# Side-chain changes in a minibinder against an SCP2 domain-containing protein

The target was an SCP2 domain-containing protein from an Acidimicrobiaceae bacterium. Its site combined helices, strands and loops bearing both nonpolar and charged side chains.

Target sequence: MTPIGCATVVEPLTEEWVDALAAAVKDVTVPEGMGLVVEYRVDDGFSWHLVIGGGAVSVVAGTAESPEVAFCADRNTALALAGGTLDPLRAIIDGDLTIHGDPRALVTAKGLLEDIDKLFATVRPTSGAKDGPI

Starting minibinder, 89 residues: NSSNLSSSAKALLSHFIYIYPAIDGSEEEAEELYEEALKEYDDPEEYYKYIKRKLKELKKEGKISKKTYKELIDYIDSEEYALKTLFFN

Co-folded model of the target and the binder:
Amino acid sequence: MTPIGCATVVEPLTEEWVDALAAAVKDVTVPEGMGLVVEYRVDDGFSWHLVIGGGAVSVVAGTAESPEVAFCADRNTALALAGGTLDPLRAIIDGDLTIHGDPRALVTAKGLLEDIDKLFATVRPTSGAKDGPI
Amino acid sequence: NSSNLSSSAKALLSHFIYIYPAIDGSEEEAEELYEEALKEYDDPEEYYKYIKRKLKELKKEGKISKKTYKELIDYIDSEEYALKTLFFN
């Protein structure tokens, strides 16, 4: 009777969590020629990045060499964003989240990024109340 | 004069200051736009609507070109898209 999600809680902003994100997108296929690197930085030195290229999506712990876009926040903000308890629009307006680079670069992968985001959301614990059940 | 700005007010002002050089504006005009934007601050989606509305007004007033307007709208839309799409929703 144990809910499946309760057995596999992975703490956000850890290498294990990055590995879980990578697993969630391992079967996503990418149109030929599409490439994009997005980095997420925590002000305590933790970072990870999303790589779209070579026909695949990968998720890698650590910094990227030349990300098109990087998101930066302190750990408390980053935890709240990863946990779905903080609206990123609020965070950017309040100055708790900053964007480096040019977000117009994202347009090249628009539909794919939406698919990836939905798959990333499955890594959260099964609280899923935001979009799902009654 | 801006020494007492909160983090939220500085973030909002940064959007206008970052955008405003493309329209050859003055610091006074940026501060006026900032004060109007504070009326919309409490709702993040209203904040983005406000910025786009002001850019459209600047285009109508001839202060920015149609090309510049399109580029700035693309930037703002892309920023909003990133925030709605890249944070595990």

All structures and binding effects were computed rather than measured, and could be mistaken. Each step changed binder residues in the running best, initially the starting design.

## Step 1

The predicted affinity of Tyr81Phe/Leu83Glu/Lys84Arg came out far behind the running best, with no reliable binding mode. Binder Leu83, in helix 4, had rested against target Pro88, Leu89, Ile92 and Ile99. Burying a carboxylate there was plausibly costly, although the accompanying changes could have contributed.

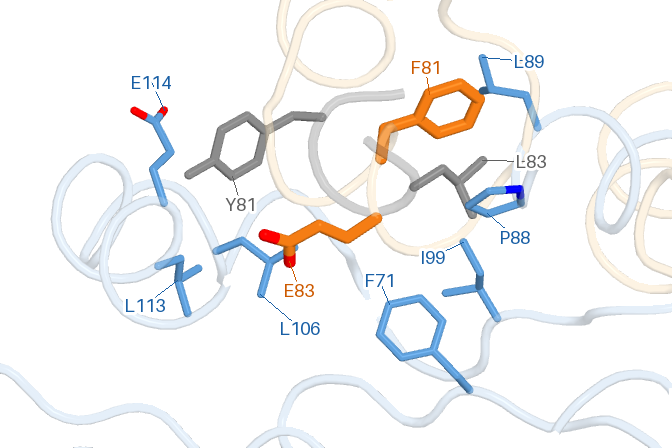
Tyr81Phe/Leu83Glu overlaid on the earlier pose, with old side chains gray, new ones orange, and target residues, including Leu89 and Glu114, blue. Here and below, any dashes link polar atoms that lie close in one sampled model; the description keeps to bonds found in a majority of the models.

## Step 2

Pro44Ala/Glu45Arg/Thr85Val/Phe87Tyr was predicted to compromise binding severely, and no credible complex formed. Binder Phe87, in the C-terminal loop, had occupied a pocket of target Tyr40, Phe71, Leu81, Pro88 and Leu97, where an added hydroxyl might lack a partner. Binder Pro44 and Thr85 were also interface residues, so the cause remained unresolved.

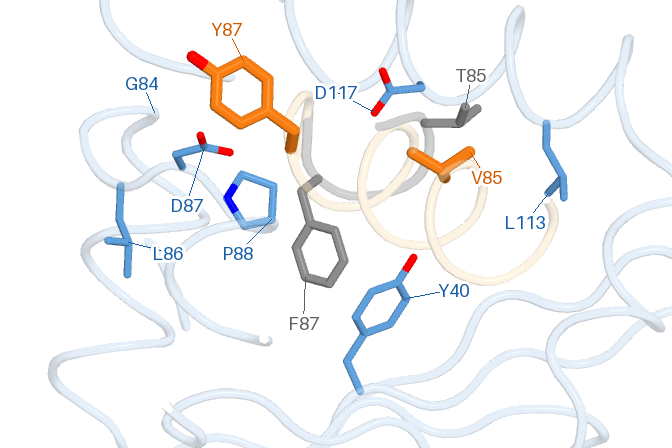
Phe87Tyr/Thr85Val beside target Tyr40, Pro88 and Leu113.

## Step 3

The Ala11Phe/Tyr48Val/Ser78Val/Thr85Leu mutant was expected to bind far less avidly, and could not be placed reliably. In binder helix 4, Ser78 had met target Pro103 and Arg104, and Thr85 had met target Leu113 and Glu114. Larger nonpolar replacements may have suited these partly charged surfaces poorly.

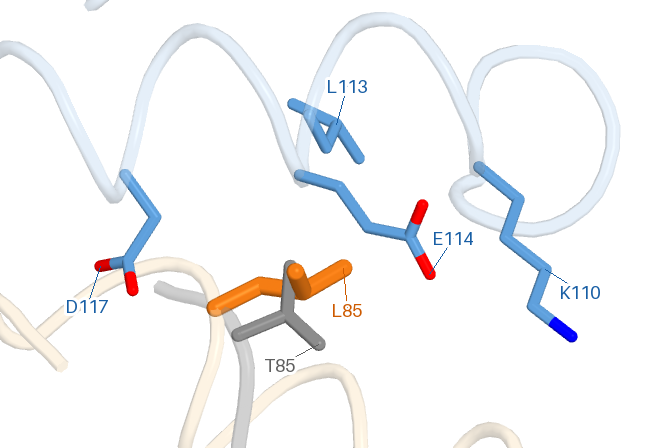
Thr85Leu beside target Leu113 and Glu114.

## Step 4

The computed affinity of Asp24Asn/Tyr47Ile/Lys54Glu fell far behind, leaving the binding mode uncertain. Of the replaced residues, only Tyr47 in helix 3 had steadily touched the target, at Ile93. A β-branched replacement might have packed awkwardly in that helix, but the contacts did not explain so large a loss.

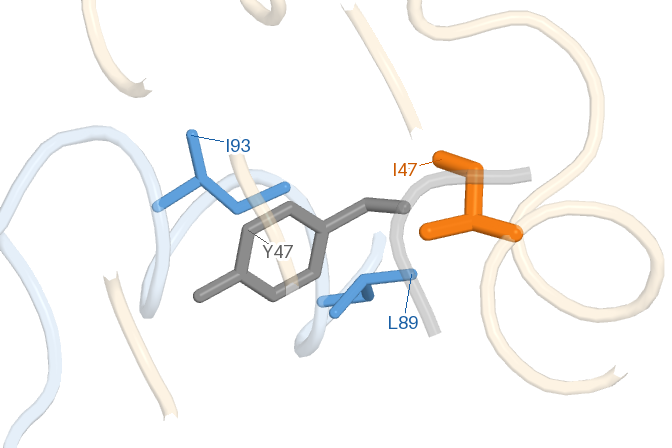
Tyr47Ile beside target Leu89 and Ile93.

## Step 5

With Ala11Asn/Tyr48Lys/Phe88Leu, modelled binding was badly compromised, and no dependable arrangement emerged. Binder Tyr48 had covered target Leu89, while binder Phe88 had reached target Trp17, Ala82 and Phe120. Placing lysine against a leucine was one possible liability.

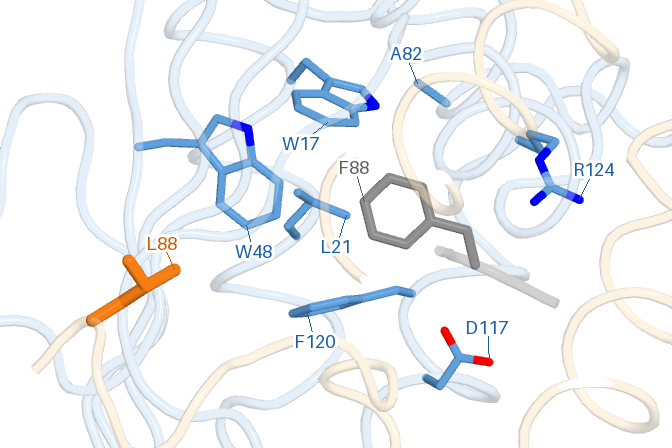
Phe88Leu overlaid on the earlier pose, near target Trp17, Ala82 and Phe120.

## Step 6

The Leu13Lys/Tyr47Leu/Phe88Pro mutant was predicted to bind more avidly and became the running best. Binder Leu47 preserved the contact with target Ile93, while binder Lys13 made no lasting contact. Binder Pro88 retained target Ala82 but gave up the phenylalanine's other contacts, and the tail's backbone hydrogen bonds to target Asp117 and Arg124 disappeared.

Binder His15 and Leu86 newly reached target Ile92 and Val38, respectively. Proline may have helped by stiffening the tail, although its effect was not isolated.

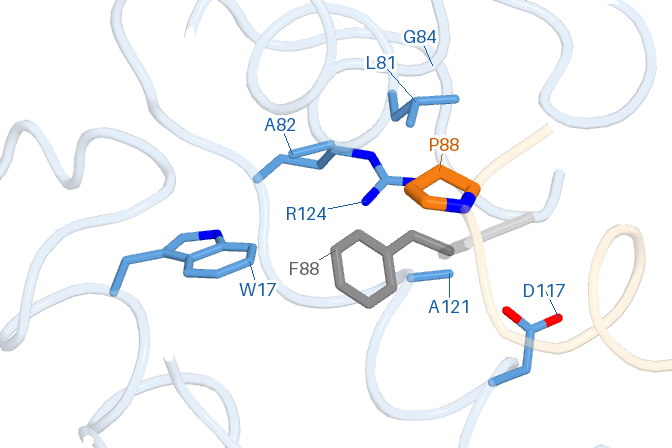
Phe88Pro beside target Trp17, Ala82 and Asp117.

## Step 7

The predicted affinity of Leu38Lys/Leu55Ile/Tyr81Phe/Asn89Gln came out ahead, and these changes were carried forward. In binder helix 2, Lys38 lay against target Ile93 and formed a salt bridge with Asp94, where leucine had only grazed the surface. Binder Phe81 lost the tyrosine's hydrogen bond to target Glu114 but gained nonpolar contacts with Leu106 and Leu113. Either change could have helped; binder Ile55 and Gln89 made little or no contact.

New hydrogen bonds also joined binder Lys10, Tyr34 and Tyr75 to target Ile99, Ile93 and Arg104, respectively.

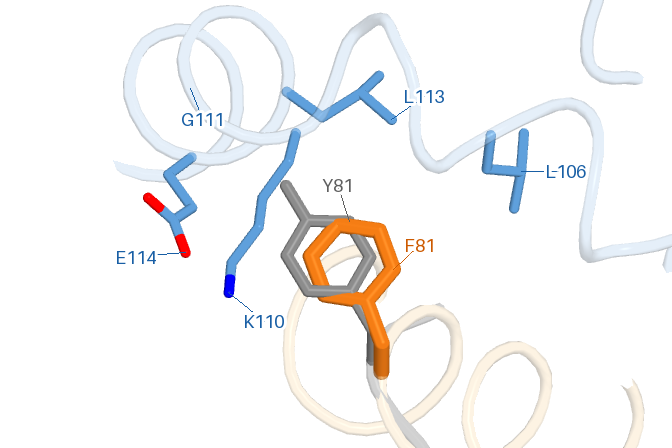
Tyr81Phe beside target Leu106, Lys110, Leu113 and Glu114.

## Step 8

Ala11Thr/Asp42Lys/Tyr48Phe left predicted binding essentially untouched and was not retained. Binder Phe48 added target Ile92 to its contacts with Leu89 and Ile93, without net benefit. Binder loop residue 42 still bonded to target Arg90 through backbone, which may explain why charge reversal was tolerated.

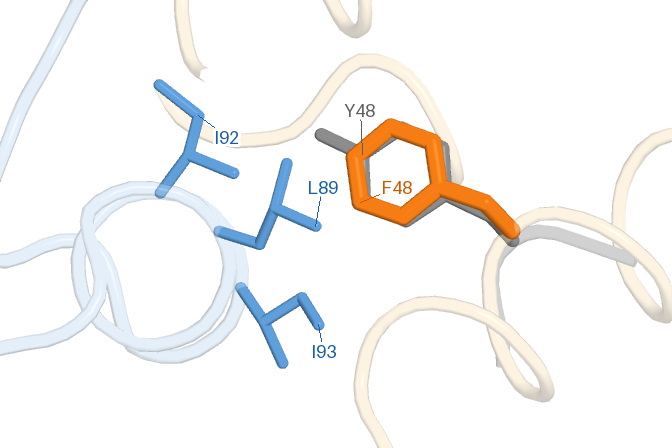
Tyr48Phe beside target Leu89, Ile92 and Ile93.

## Step 9

The Asp24Gly/Glu32Lys/Tyr48Phe mutant was expected to bind less avidly than the running best. Binder Phe48 packed as in step 8, but binder Tyr75 lost its hydrogen bond to target Arg104. The other changes lay outside the interface, suggesting an indirect effect on the binder's fold or charge.

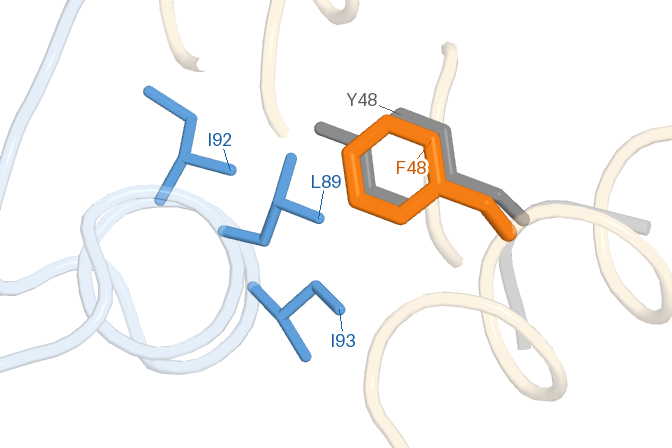
Tyr48Phe with target Leu89, Ile92 and Ile93.

## Step 10

The modelled affinity of Tyr34Arg/Glu45Arg/Leu47Val/Gln89Met came out far behind. Binder Arg45 gained a salt bridge to target Asp87, and binder Met89 reached target Trp17 and Ala82. However, binder Lys10 and Tyr75 lost their bonds to target Ile99 and Arg104, and binder Pro44 left target Ile93. The new contacts apparently did not repay these losses.

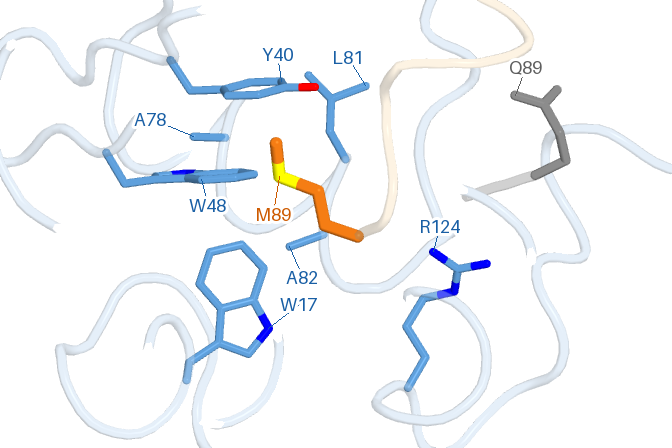
Gln89Met near target Trp17, Ala82 and Arg124, with the old binder overlaid on the new pose.

## Step 11

Glu71Asp/Leu83Tyr/Leu86Met was predicted to impair binding greatly, with no trustworthy placement. Binder Leu83 had fitted against target Pro88, Leu89 and Ile92, and binder Leu86 against target Phe71 and Leu113. A bulky tyrosine and a longer methionine may have disturbed this face of helix 4.

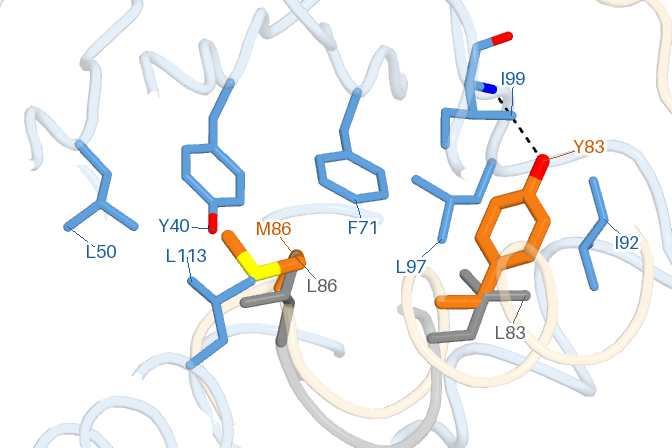
Leu83Tyr/Leu86Met beside target Phe71, Ile92 and Leu113.

## Step 12

The Lys10Phe/Thr85His/Phe87Tyr mutant was expected to bind much less avidly and gave no convincing complex. As in step 2, a hydroxyl on the binder's pocket-filling ring coincided with replacement of Thr85, so their effects could not be separated. Binder Lys10 had bonded to target Ile99 through backbone atoms, which phenylalanine could in principle also supply.

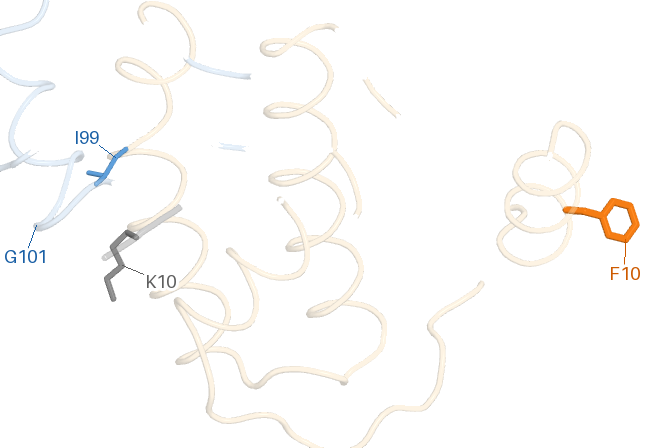
Lys10Phe overlaid on the earlier pose, near target Ile99 and Gly101.

## Step 13

The computed affinity of Lys10Glu/Leu12Ala/Asp42Glu/Glu71Lys trailed the running best. Binder Glu10 lacked the backbone bond to target Ile99, and binder Ala12 no longer brushed target Ile92 and Ile93, suggesting that this segment had shifted. Binder Lys71 approached the like-charged target Arg104, which lost its bond to binder Tyr75.

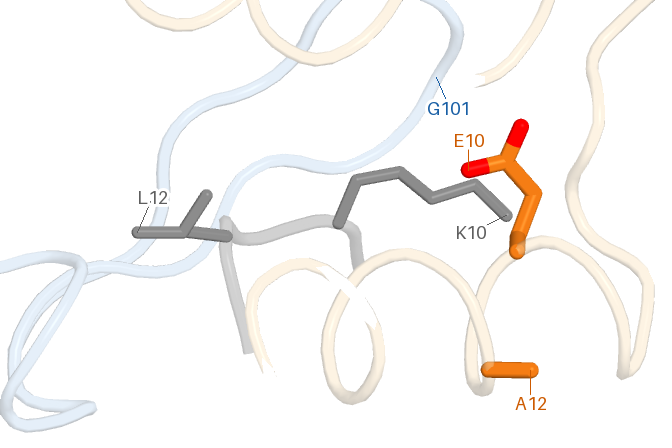
Lys10Glu/Leu12Ala near target Gly101, with the old binder overlaid on the new pose.

## Step 14

With Lys10Arg/Tyr34Met/Phe87His, predicted binding was severely compromised. Binder His87 only skimmed target Tyr40 and Pro88, consistent with a smaller, polar ring filling the pocket poorly. The other replacements lost their hydrogen bonds to the target backbone, and the salt bridge to target Asp94 also disappeared.

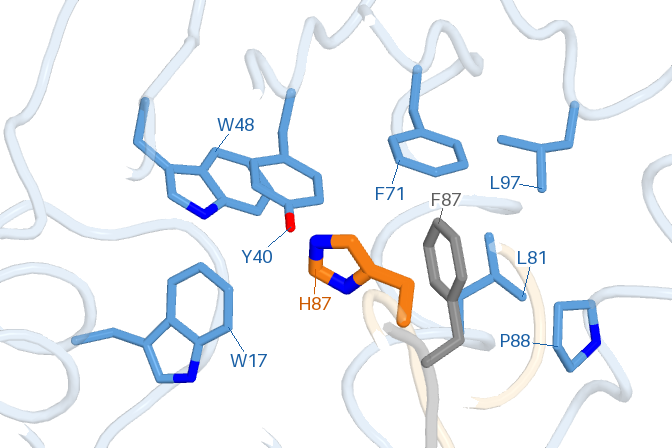
Phe87His beside target Tyr40, Phe71, Leu81 and Pro88.

## Step 15

The Ser3Lys/Tyr75Phe/Ser78Ala/Leu83Ala mutant was predicted to bind less avidly. Lacking a hydroxyl, binder Phe75 made no hydrogen bonds to target Asp102 or Arg104, and the shorter binder Ala83 no longer reached target Leu89. Both losses plausibly mattered, whereas binder Ala78 kept the serine's contacts.

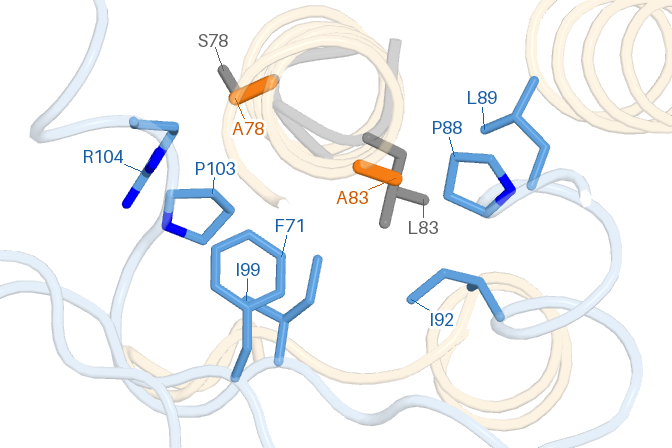
Leu83Ala/Ser78Ala beside target Leu89, Ile92, Pro103 and Arg104.

## Step 16

The modelled affinity of His15Phe/Asp42Pro/Glu79Met/Leu83Ala fell far behind. Binder Ala83 again lost target Leu89, and binder Met79 scarcely met target Ile99 and Pro103, against which glutamate had rested. Binder Pro42 kept the backbone bond to target Arg90, so looser seating of helix 4 seemed a likelier cause.

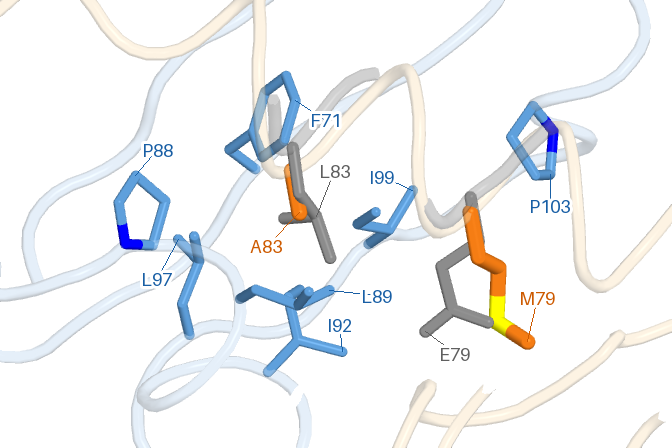
Leu83Ala/Glu79Met beside target Leu89, Ile99 and Pro103.

## Step 17

Lys10Glu/Leu12Gln/Leu83Phe/Phe87Trp was expected to weaken binding greatly. Binder Trp87 newly reached target Trp48 and Ala78, but both enlarged side chains lost target Pro88, and the backbone bond to target Ile99 disappeared. The larger rings may have displaced the binder.

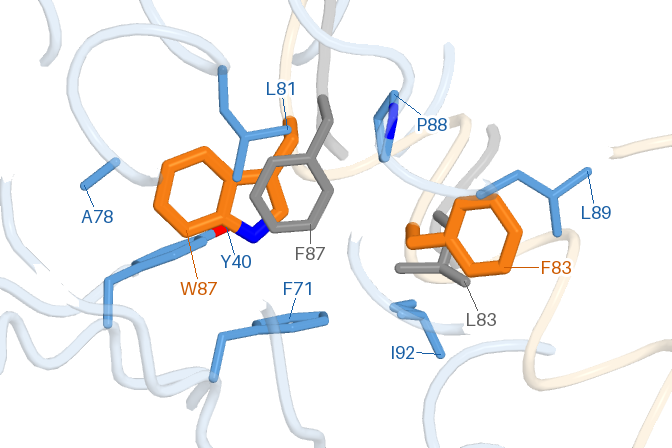
Phe87Trp/Leu83Phe beside target Tyr40, Phe71, Pro88 and Ile92.

## Final design and the target's preferences

The step 7 design was best overall, with predicted binding far better than at the start and a confidently modelled interface. It carried Leu13Lys/Leu38Lys/Tyr47Leu/Leu55Ile/Tyr81Phe/Phe88Pro/Asn89Gln.

Final sequence: NSSNLSSSAKALKSHFIYIYPAIDGSEEEAEELYEEAKKEYDDPEELYKYIKRKIKELKKEGKISKKTYKELIDYIDSEEFALKTLFPQ

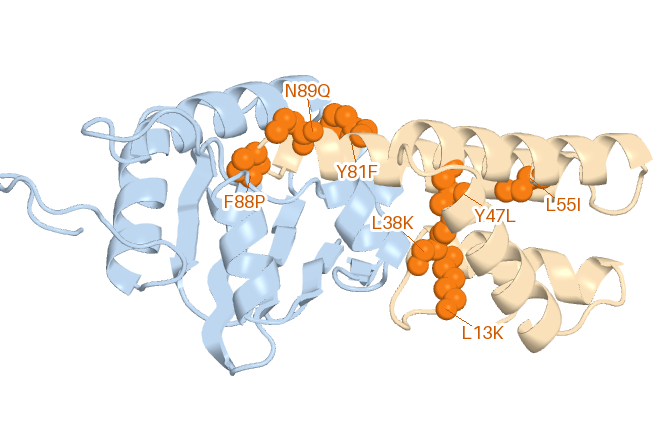
The final complex, with the target pale blue, the binder pale orange, and side chains differing from the start as orange spheres.

Because changes always came in groups, individual preferences remained inferences. The predictions favored a closely fitted nonpolar core on the binder: Phe87 in the pocket around target Tyr40 and Phe71, supported by binder Phe81, Leu83 and Leu86, with a small Thr85 and a rigid Pro88 alongside. Binder Pro44, Leu47 and an aromatic residue 48 covered target Leu89 and Ile93.

Around this core, the predictions favored polar links from binder Lys38 to target Asp94, from binder Tyr75 to target Asp102 and Arg104, and from binder residues 10, 34 and 42 through bonds involving backbone. They disfavored variants that charged, shrank or enlarged binder Leu83, replaced Thr85, or put a more polar or larger ring at position 87, as well as those that gained contacts at the expense of these polar links.